# Side-chain changes in a nanobody against a four-helix bundle

The target was a four-helix bundle protein from the Patescibacteria group.

Target sequence: MGGYYKFEKLETWKRAREFLKVVYIISKDFPDDERFGLTSQMRRATLSIVLNIAEGSQRNSDKDFVRFLQISYGSLLEVVSCCYTAKDLGYLSEERFSFIYNKSHIVAKKINSLKKTLTK

Starting nanobody, numbered sequentially along the chain: QVQLVESGGGLVQAGGSLRLSCAASGSNLGIYSVGWYRQAPGKQRELVAVITNDGITAYADSVEGRSTISSDNAKNTVYLQLSSLKPEDTAVYYCNASIIIDRRRYRKAHYWGQGTQVTVSS

In silico complex, binder last:
Amino acid sequence: MGGYYKFEKLETWKRAREFLKVVYIISKDFPDDERFGLTSQMRRATLSIVLNIAEGSQRNSDKDFVRFLQISYGSLLEVVSCCYTAKDLGYLSEERFSFIYNKSHIVAKKINSLKKTLTK
Amino acid sequence: QVQLVESGGGLVQAGGSLRLSCAASGSNLGIYSVGWYRQAPGKQRELVAVITNDGITAYADSVEGRSTISSDNAKNTVYLQLSSLKPEDTAVYYCNASIIIDRRRYRKAHYWGQGTQVTVSS
């Protein structure tokens, strides 16, 4: 059984949603000073990953879909960079950093795998 | 302020299951974010699963699909159910409870249990 929208069936989209949940869990512990700074930046970038996969899935050409996947990948790199910043500032332990970093790698692999199927 | 005692570890054959318990005293565990960590010999400690104080859960990929973290507020206990155990799951498992004391000054408290050994034989 699948959903109505094409993106609901994409493994890449599903893994990005799981990653968004992880980012929200992890960033809940960030200081209030970061509410409109690092916390906001990370969450916005993570949401951008999910939304661009969904947007791209409905485009008329595979070439357009790939362009949206490239945007998602850029947003993923932004999140990873924010995670390094959070670790440097003491907001993330090494264990929590590794946890979210490993999750980000899964999303990166799914984006890249999907791009390969679209660029034969 | 909160004291944590892990239990439920032991020797188990590959493919088996265990339920680890993290029993708390001195404070209500339901106000904490609770994580299960593990450390194998010669390896860095890693976060395995987490449950927030409002019940949202996340899992490391190494145990996703074969583990469940849950809480029982009446028993003041958090559980980690592990199934389809592999030799690679052999480690000391620790629970950690954390709470933000002061978000404005960014103060957190962390409490660790002593750990429980899980050994998975092939």

All structures and binding effects described here were computed, not measured.

## 1. T57K + I100L + R103L

This variant is expected to be a far weaker binder than the start. Originally, Thr57 in CDR2 made a backbone hydrogen bond to target Lys21, and Ile100 in CDR3 lay against target Asp29. Arg103, also in CDR3, hydrogen-bonded to the target backbone at Lys28, Phe30 and Asp32 and formed a salt bridge with Asp32. Leucine cannot supply that charge, but the variant had no reliable placement, and no single change could be blamed.

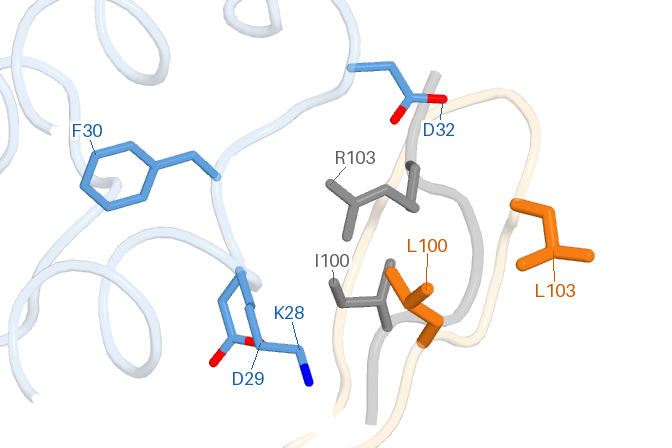
R103L and I100L overlaid on the earlier pose near target Lys28, Asp29, Phe30 and Asp32, with old side chains gray, new ones orange and target residues blue. In every panel, a dashed line is a polar contact in that particular model; the discussion ignores those that don't recur across predictions.

## 2. I56L

I56L, in CDR2, is expected to enhance affinity, and the variant became the current lead. Both side chains rested on target Ile25. Leucine branches farther from the backbone and may fit this hydrophobic spot better, though the contacts alone did not explain the gain.

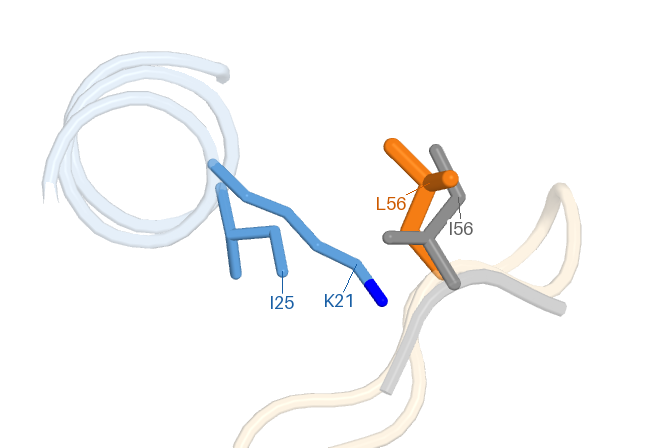
I56L beside target Lys21 and Ile25.

## 3. L56F + R103L + Y106L

Together, these changes are expected to reduce affinity sharply. In the current lead, Leu56 touched target Ile25, Arg103 paired with target Asp32, and Tyr106 in CDR3 covered target Phe30, Pro31 and Tyr91. The variant could not be docked with confidence, which left the individual effects unresolved.

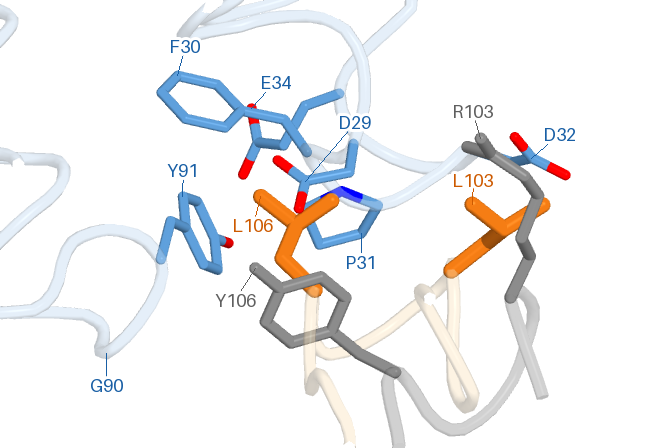
Y106L and R103L overlaid on the earlier pose near target Phe30, Pro31, Asp32 and Tyr91.

## 4. Y106L

On its own, Y106L is expected to hurt badly. Leucine still reached target Pro31 and Tyr91 but lost Phe30, and binder Thr52 came away from target Lys28. In this version of CDR3, the broad ring probably covered the patch better than a smaller aliphatic group could.

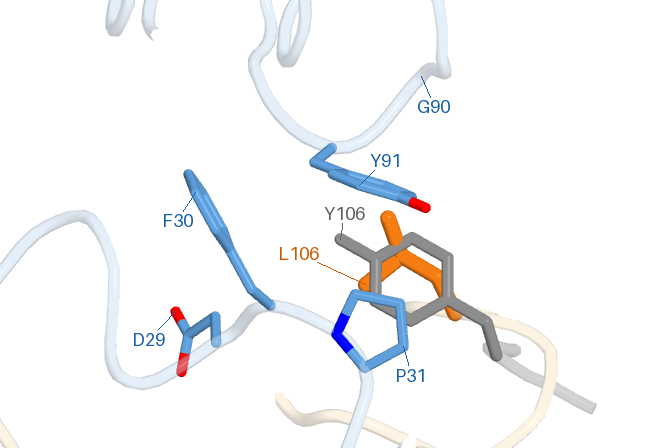
Y106L beside target Phe30, Pro31 and Tyr91.

## 5. N53S

This CDR2 change is expected to leave affinity about the same, and it was not kept. Asn53 only grazed target Lys28, and serine made no lasting contact, so little seemed to be at stake. Elsewhere, framework Arg45 gained packing against target Glu95.

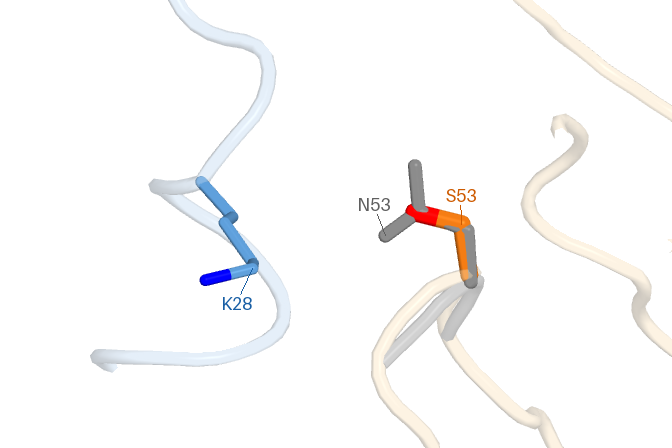
N53S near target Lys28.

## 6. D54T

The D54T variant is expected to be a weaker binder. Asp54 in CDR2 had formed a salt bridge with target Lys28, which the neutral threonine hardly reached. Binder Thr52 also lost its hold on that lysine. A negative charge therefore appeared useful here.

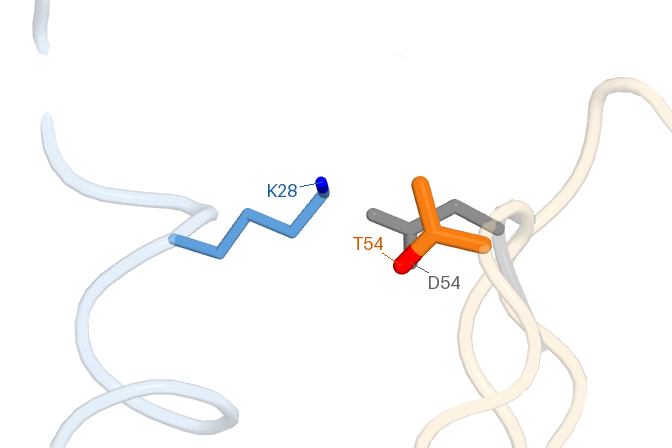
D54T beside target Lys28.

## 7. S98G + Y106R + K108R

These CDR3 changes are expected to enhance affinity greatly, and all three were carried into the current lead. Position 98 had no stable target contact before or after. Arg106 gave up the tyrosine's patch on target Phe30, Pro31 and Tyr91 and only brushed Asp32. Lys108 had formed a salt bridge with target Asp29; Arg108 packed against that residue, paired with Asp32 instead and hydrogen-bonded to the Lys28 backbone.

Binder Tyr32 gained contacts with target Lys28 and Asp29, and framework Tyr37 bonded to target Arg96. Binder Ile100 left target Asp29, while binder Asp61 stopped packing on target Lys103 and Ile106. The new polar network may have outweighed the lost packing, but credit belonged to the combination.

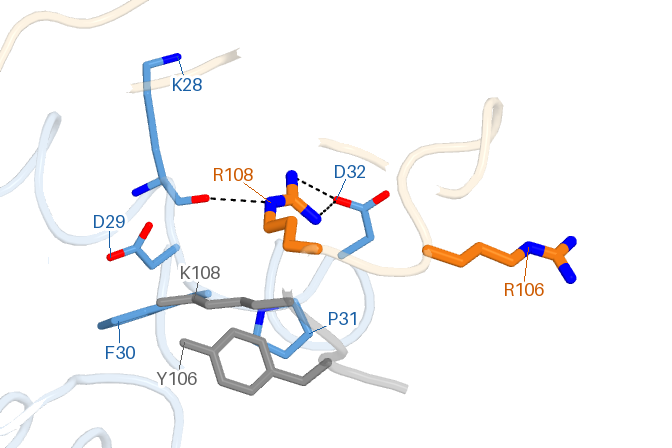
Y106R and K108R near target Lys28, Asp29, Pro31 and Asp32, with the old binder overlaid on the new pose.

## 8. R108Y

A large drop in affinity is expected from R108Y. Tyrosine settled against target Pro31 and Tyr91, abandoning the arginine's contacts with Lys28, Asp29 and Asp32. Binder Tyr32 and Tyr37 also lost their newly gained contacts. This suggested that Arg108, with its charge and several hydrogen-bond donors, supported the wider network.

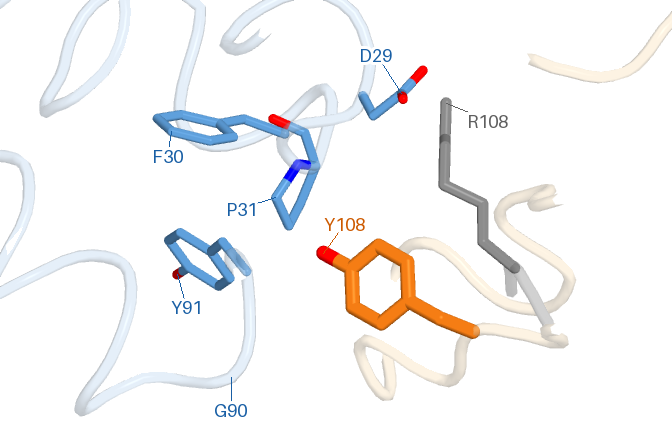
R108Y near target Asp29, Pro31 and Tyr91, with the old binder overlaid on the new pose.

## 9. T52Q

T52Q, in CDR2, is expected to hurt. Threonine had nestled against target Ile25 and Lys28. Glutamine kept Lys28 and traded the Ile25 packing for hydrogen bonds to that residue's backbone and to Asp29.

Binder Ser33, Asn53 and Ile100 picked up contacts too, but Tyr32 lost its grip on target Lys28 and Asp29, and Arg108 lost its backbone bond. The longer side chain may have displaced better interactions than it created.

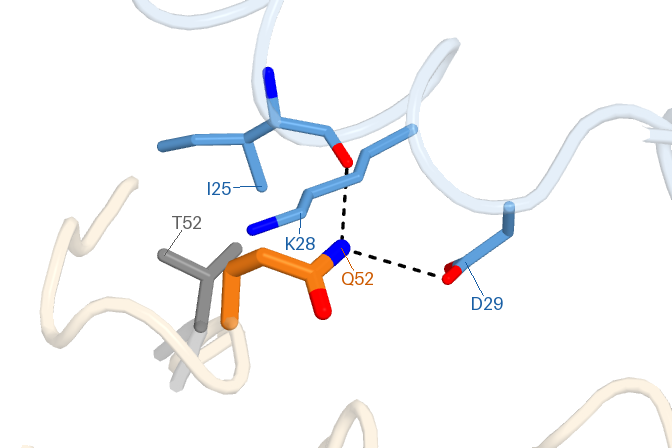
T52Q among target Ile25, Lys28 and Asp29.

## 10. Y32H + S33K + A58L

This combination is expected to be a much weaker binder. In CDR1, His32 retained only a faint contact with target Asp29, where tyrosine had engaged both Lys28 and Asp29. Lys33 replaced the serine's hydrogen bond to target Arg96 with a salt bridge to Asp29, but brought its positive charge close to Arg96.

In CDR2, Ala58 had touched target Phe99, and leucine added Lys21, Val22, Ile25 and Ile26. Binder Val50, Thr52 and His110 meanwhile lost contacts. Repulsion, crowding or the smaller ring could each have contributed.

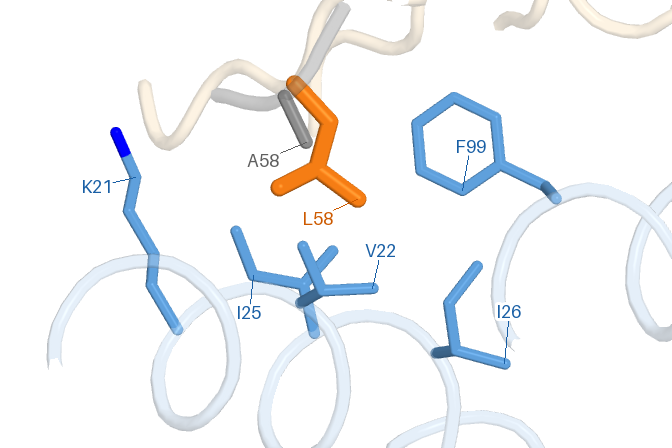
A58L among target Lys21, Val22, Ile25, Ile26 and Phe99.

## 11. V50G + T52H + R105Y

Affinity is expected to fall steeply with these changes. Val50 in CDR2 had packed against target Ile25, and Thr52 against Ile25 and Lys28, while Arg105 in CDR3 had no consistent partner. No dependable pose emerged. Removing one side chain and enlarging its neighbour may have spoiled the fit around Ile25, but neither change was tested alone.

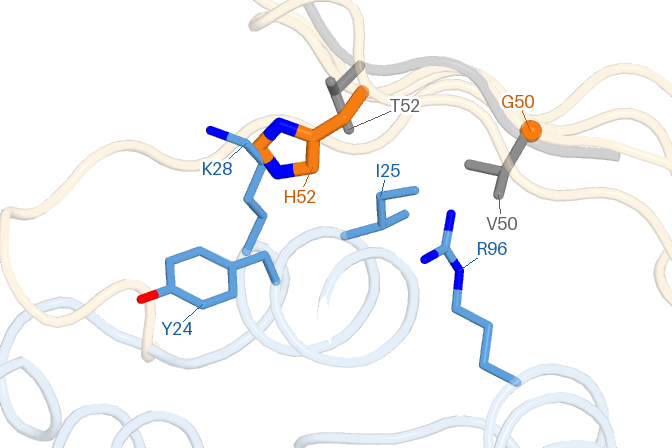
T52H and V50G overlaid on the earlier pose near target Tyr24, Ile25, Lys28 and Arg96.

## 12. L56I + R104K + R105Y

The trio is expected to reduce affinity substantially. Ile56 still met target Ile25. In CDR3, neither arginine had held the target; Lys104 just reached target Asp33, and Tyr105 found no partner.

Binder Tyr32 and Ser33 lost their contacts, while binder Asp61, Glu64 and Arg103 gained ones with target Ile106, Arg15 and Asp32, respectively. Undoing I56L may have contributed, but the contacts at the changed positions did not account for so large a decline.

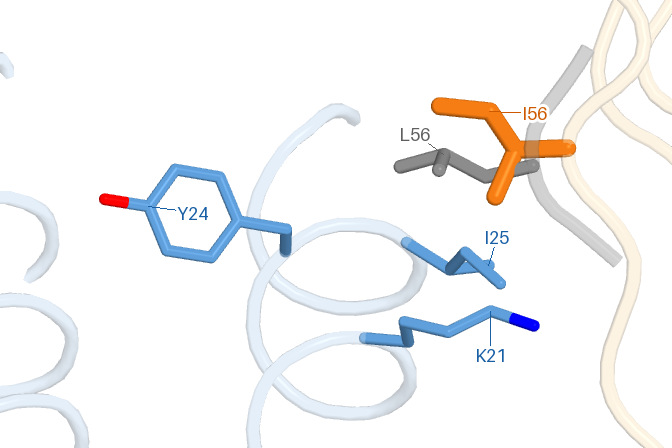
L56I beside target Lys21, Tyr24 and Ile25.

## 13. S33D + A58S + R106Y

These three changes are expected to hurt severely. In the current lead, Ser33 bonded to target Arg96, Ala58 sat on target Phe99, and Arg106 skimmed target Asp32. The variant's placement was too uncertain to show whether the restored Tyr106 recovered its old patch, or which change did the damage.

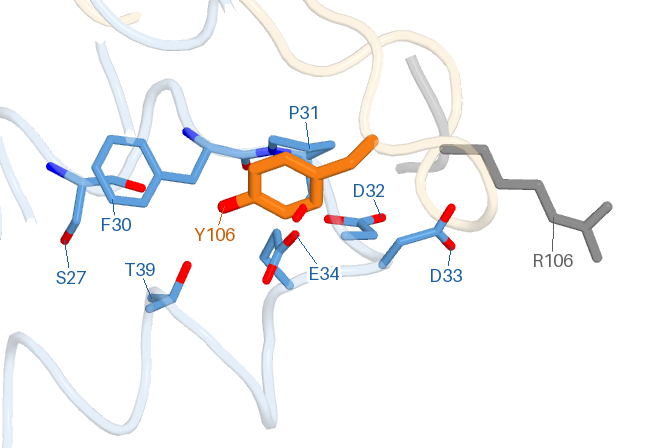
R106Y overlaid on the earlier pose near target Phe30, Pro31, Asp32 and Asp33.

## 14. Y32W

Y32W is expected to neither help nor hurt appreciably, so the current lead stood. Tryptophan stayed against target Lys28 but lost the tyrosine's packing and hydrogen bond with Asp29. Binder His110 also let go of that aspartate, while binder Ser33 switched to it from target Arg96. New bonds from binder Asn53 to target Lys28 and from binder Arg108 to the target Phe30 backbone may have compensated.

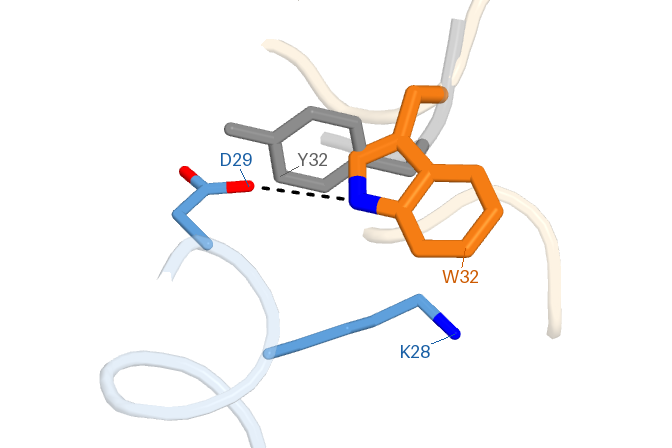
Y32W beside target Lys28 and Asp29.

## 15. S33D

With S33D alone, the nanobody is expected to be a far weaker binder. Aspartate exchanged the serine's bond to target Arg96 for a salt bridge with Lys28, but landed near the like-charged Asp29. The pose shifted: binder Tyr32 lost its contacts and Tyr37 its bond to target Arg96, while binder Asn53, Asp61 and Arg106 gained contacts. With both charges nearby on the target, a neutral residue seemed the better fit.

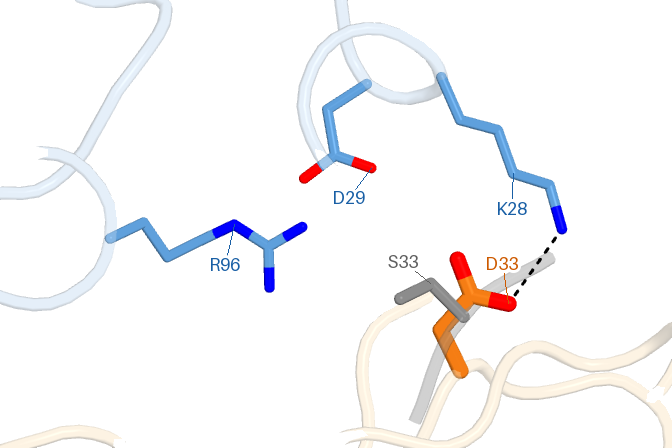
S33D among target Lys28, Asp29 and Arg96.

## 16. L56K

L56K is expected to reduce affinity. Lysine still lay against target Ile25, but binder Tyr32 lost target Lys28 and Asp29, and binder Ser33 lost target Arg96. A charged tip may suit this hydrophobic spot poorly, although the local contact did not explain those distant losses.

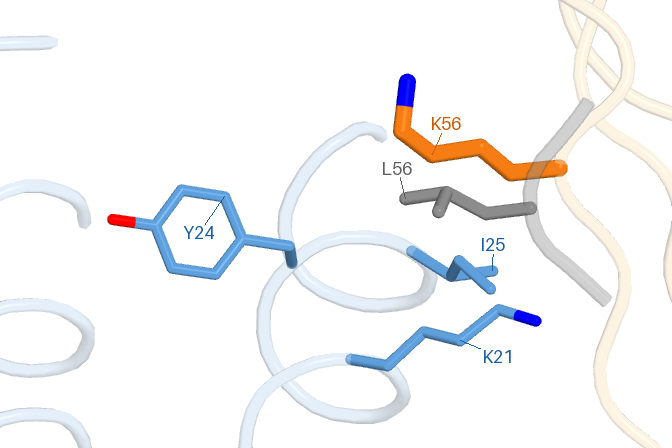
L56K beside target Lys21, Tyr24 and Ile25.

## What the predictions favor against this target

The best design came from variant 7 and carried I56L + S98G + Y106R + K108R. It had a confidently modelled interface and is expected to be a much stronger binder than the start.

Final sequence: QVQLVESGGGLVQAGGSLRLSCAASGSNLGIYSVGWYRQAPGKQRELVAVITNDGLTAYADSVEGRSTISSDNAKNTVYLQLSSLKPEDTAVYYCNAGIIIDRRRRRRAHYWGQGTQVTVSS

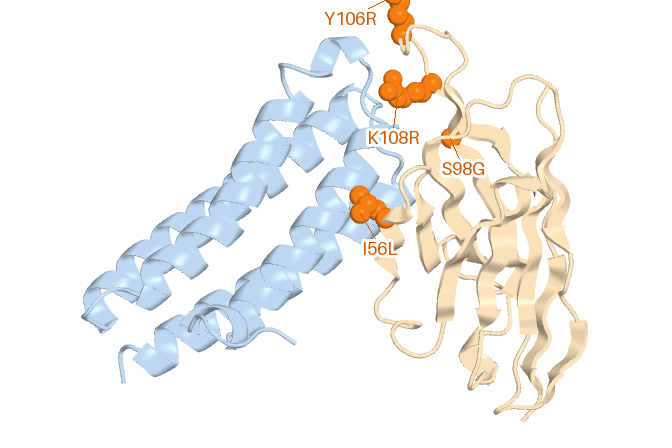
The final complex, with the target pale blue, the binder pale orange and side chains that differ from the start shown as orange spheres.

Around target Lys28, Asp29 and Asp32, the predictions favored a polar network: arginine at binder position 108, aspartate at 54 and a large aromatic, tyrosine or tryptophan, at 32. Binder His110 added a bond to Asp29, and the small, neutral Ser33 reached target Arg96.

Target Ile25 was best served by compact, uncharged side chains: Val50, Thr52 and Leu56, with leucine preferred over isoleucine or lysine. Binder Leu47, Ala58 and Ala60 covered target Phe99. Framework Arg45 paired with target Glu95, Tyr37 bonded to target Arg96, and Asp61 and Glu64 paired with target Lys103, although these framework positions were never varied.

The predictions argued against charge at binder position 33, losing the acid at 54, glutamine at 52 and tyrosine at 108. Position 106 depended on context: tyrosine beat leucine in the early loop, yet the best combination used arginine. Added contacts were no guarantee of better predicted affinity, particularly when the existing network around target Lys28 and Asp29 gave way.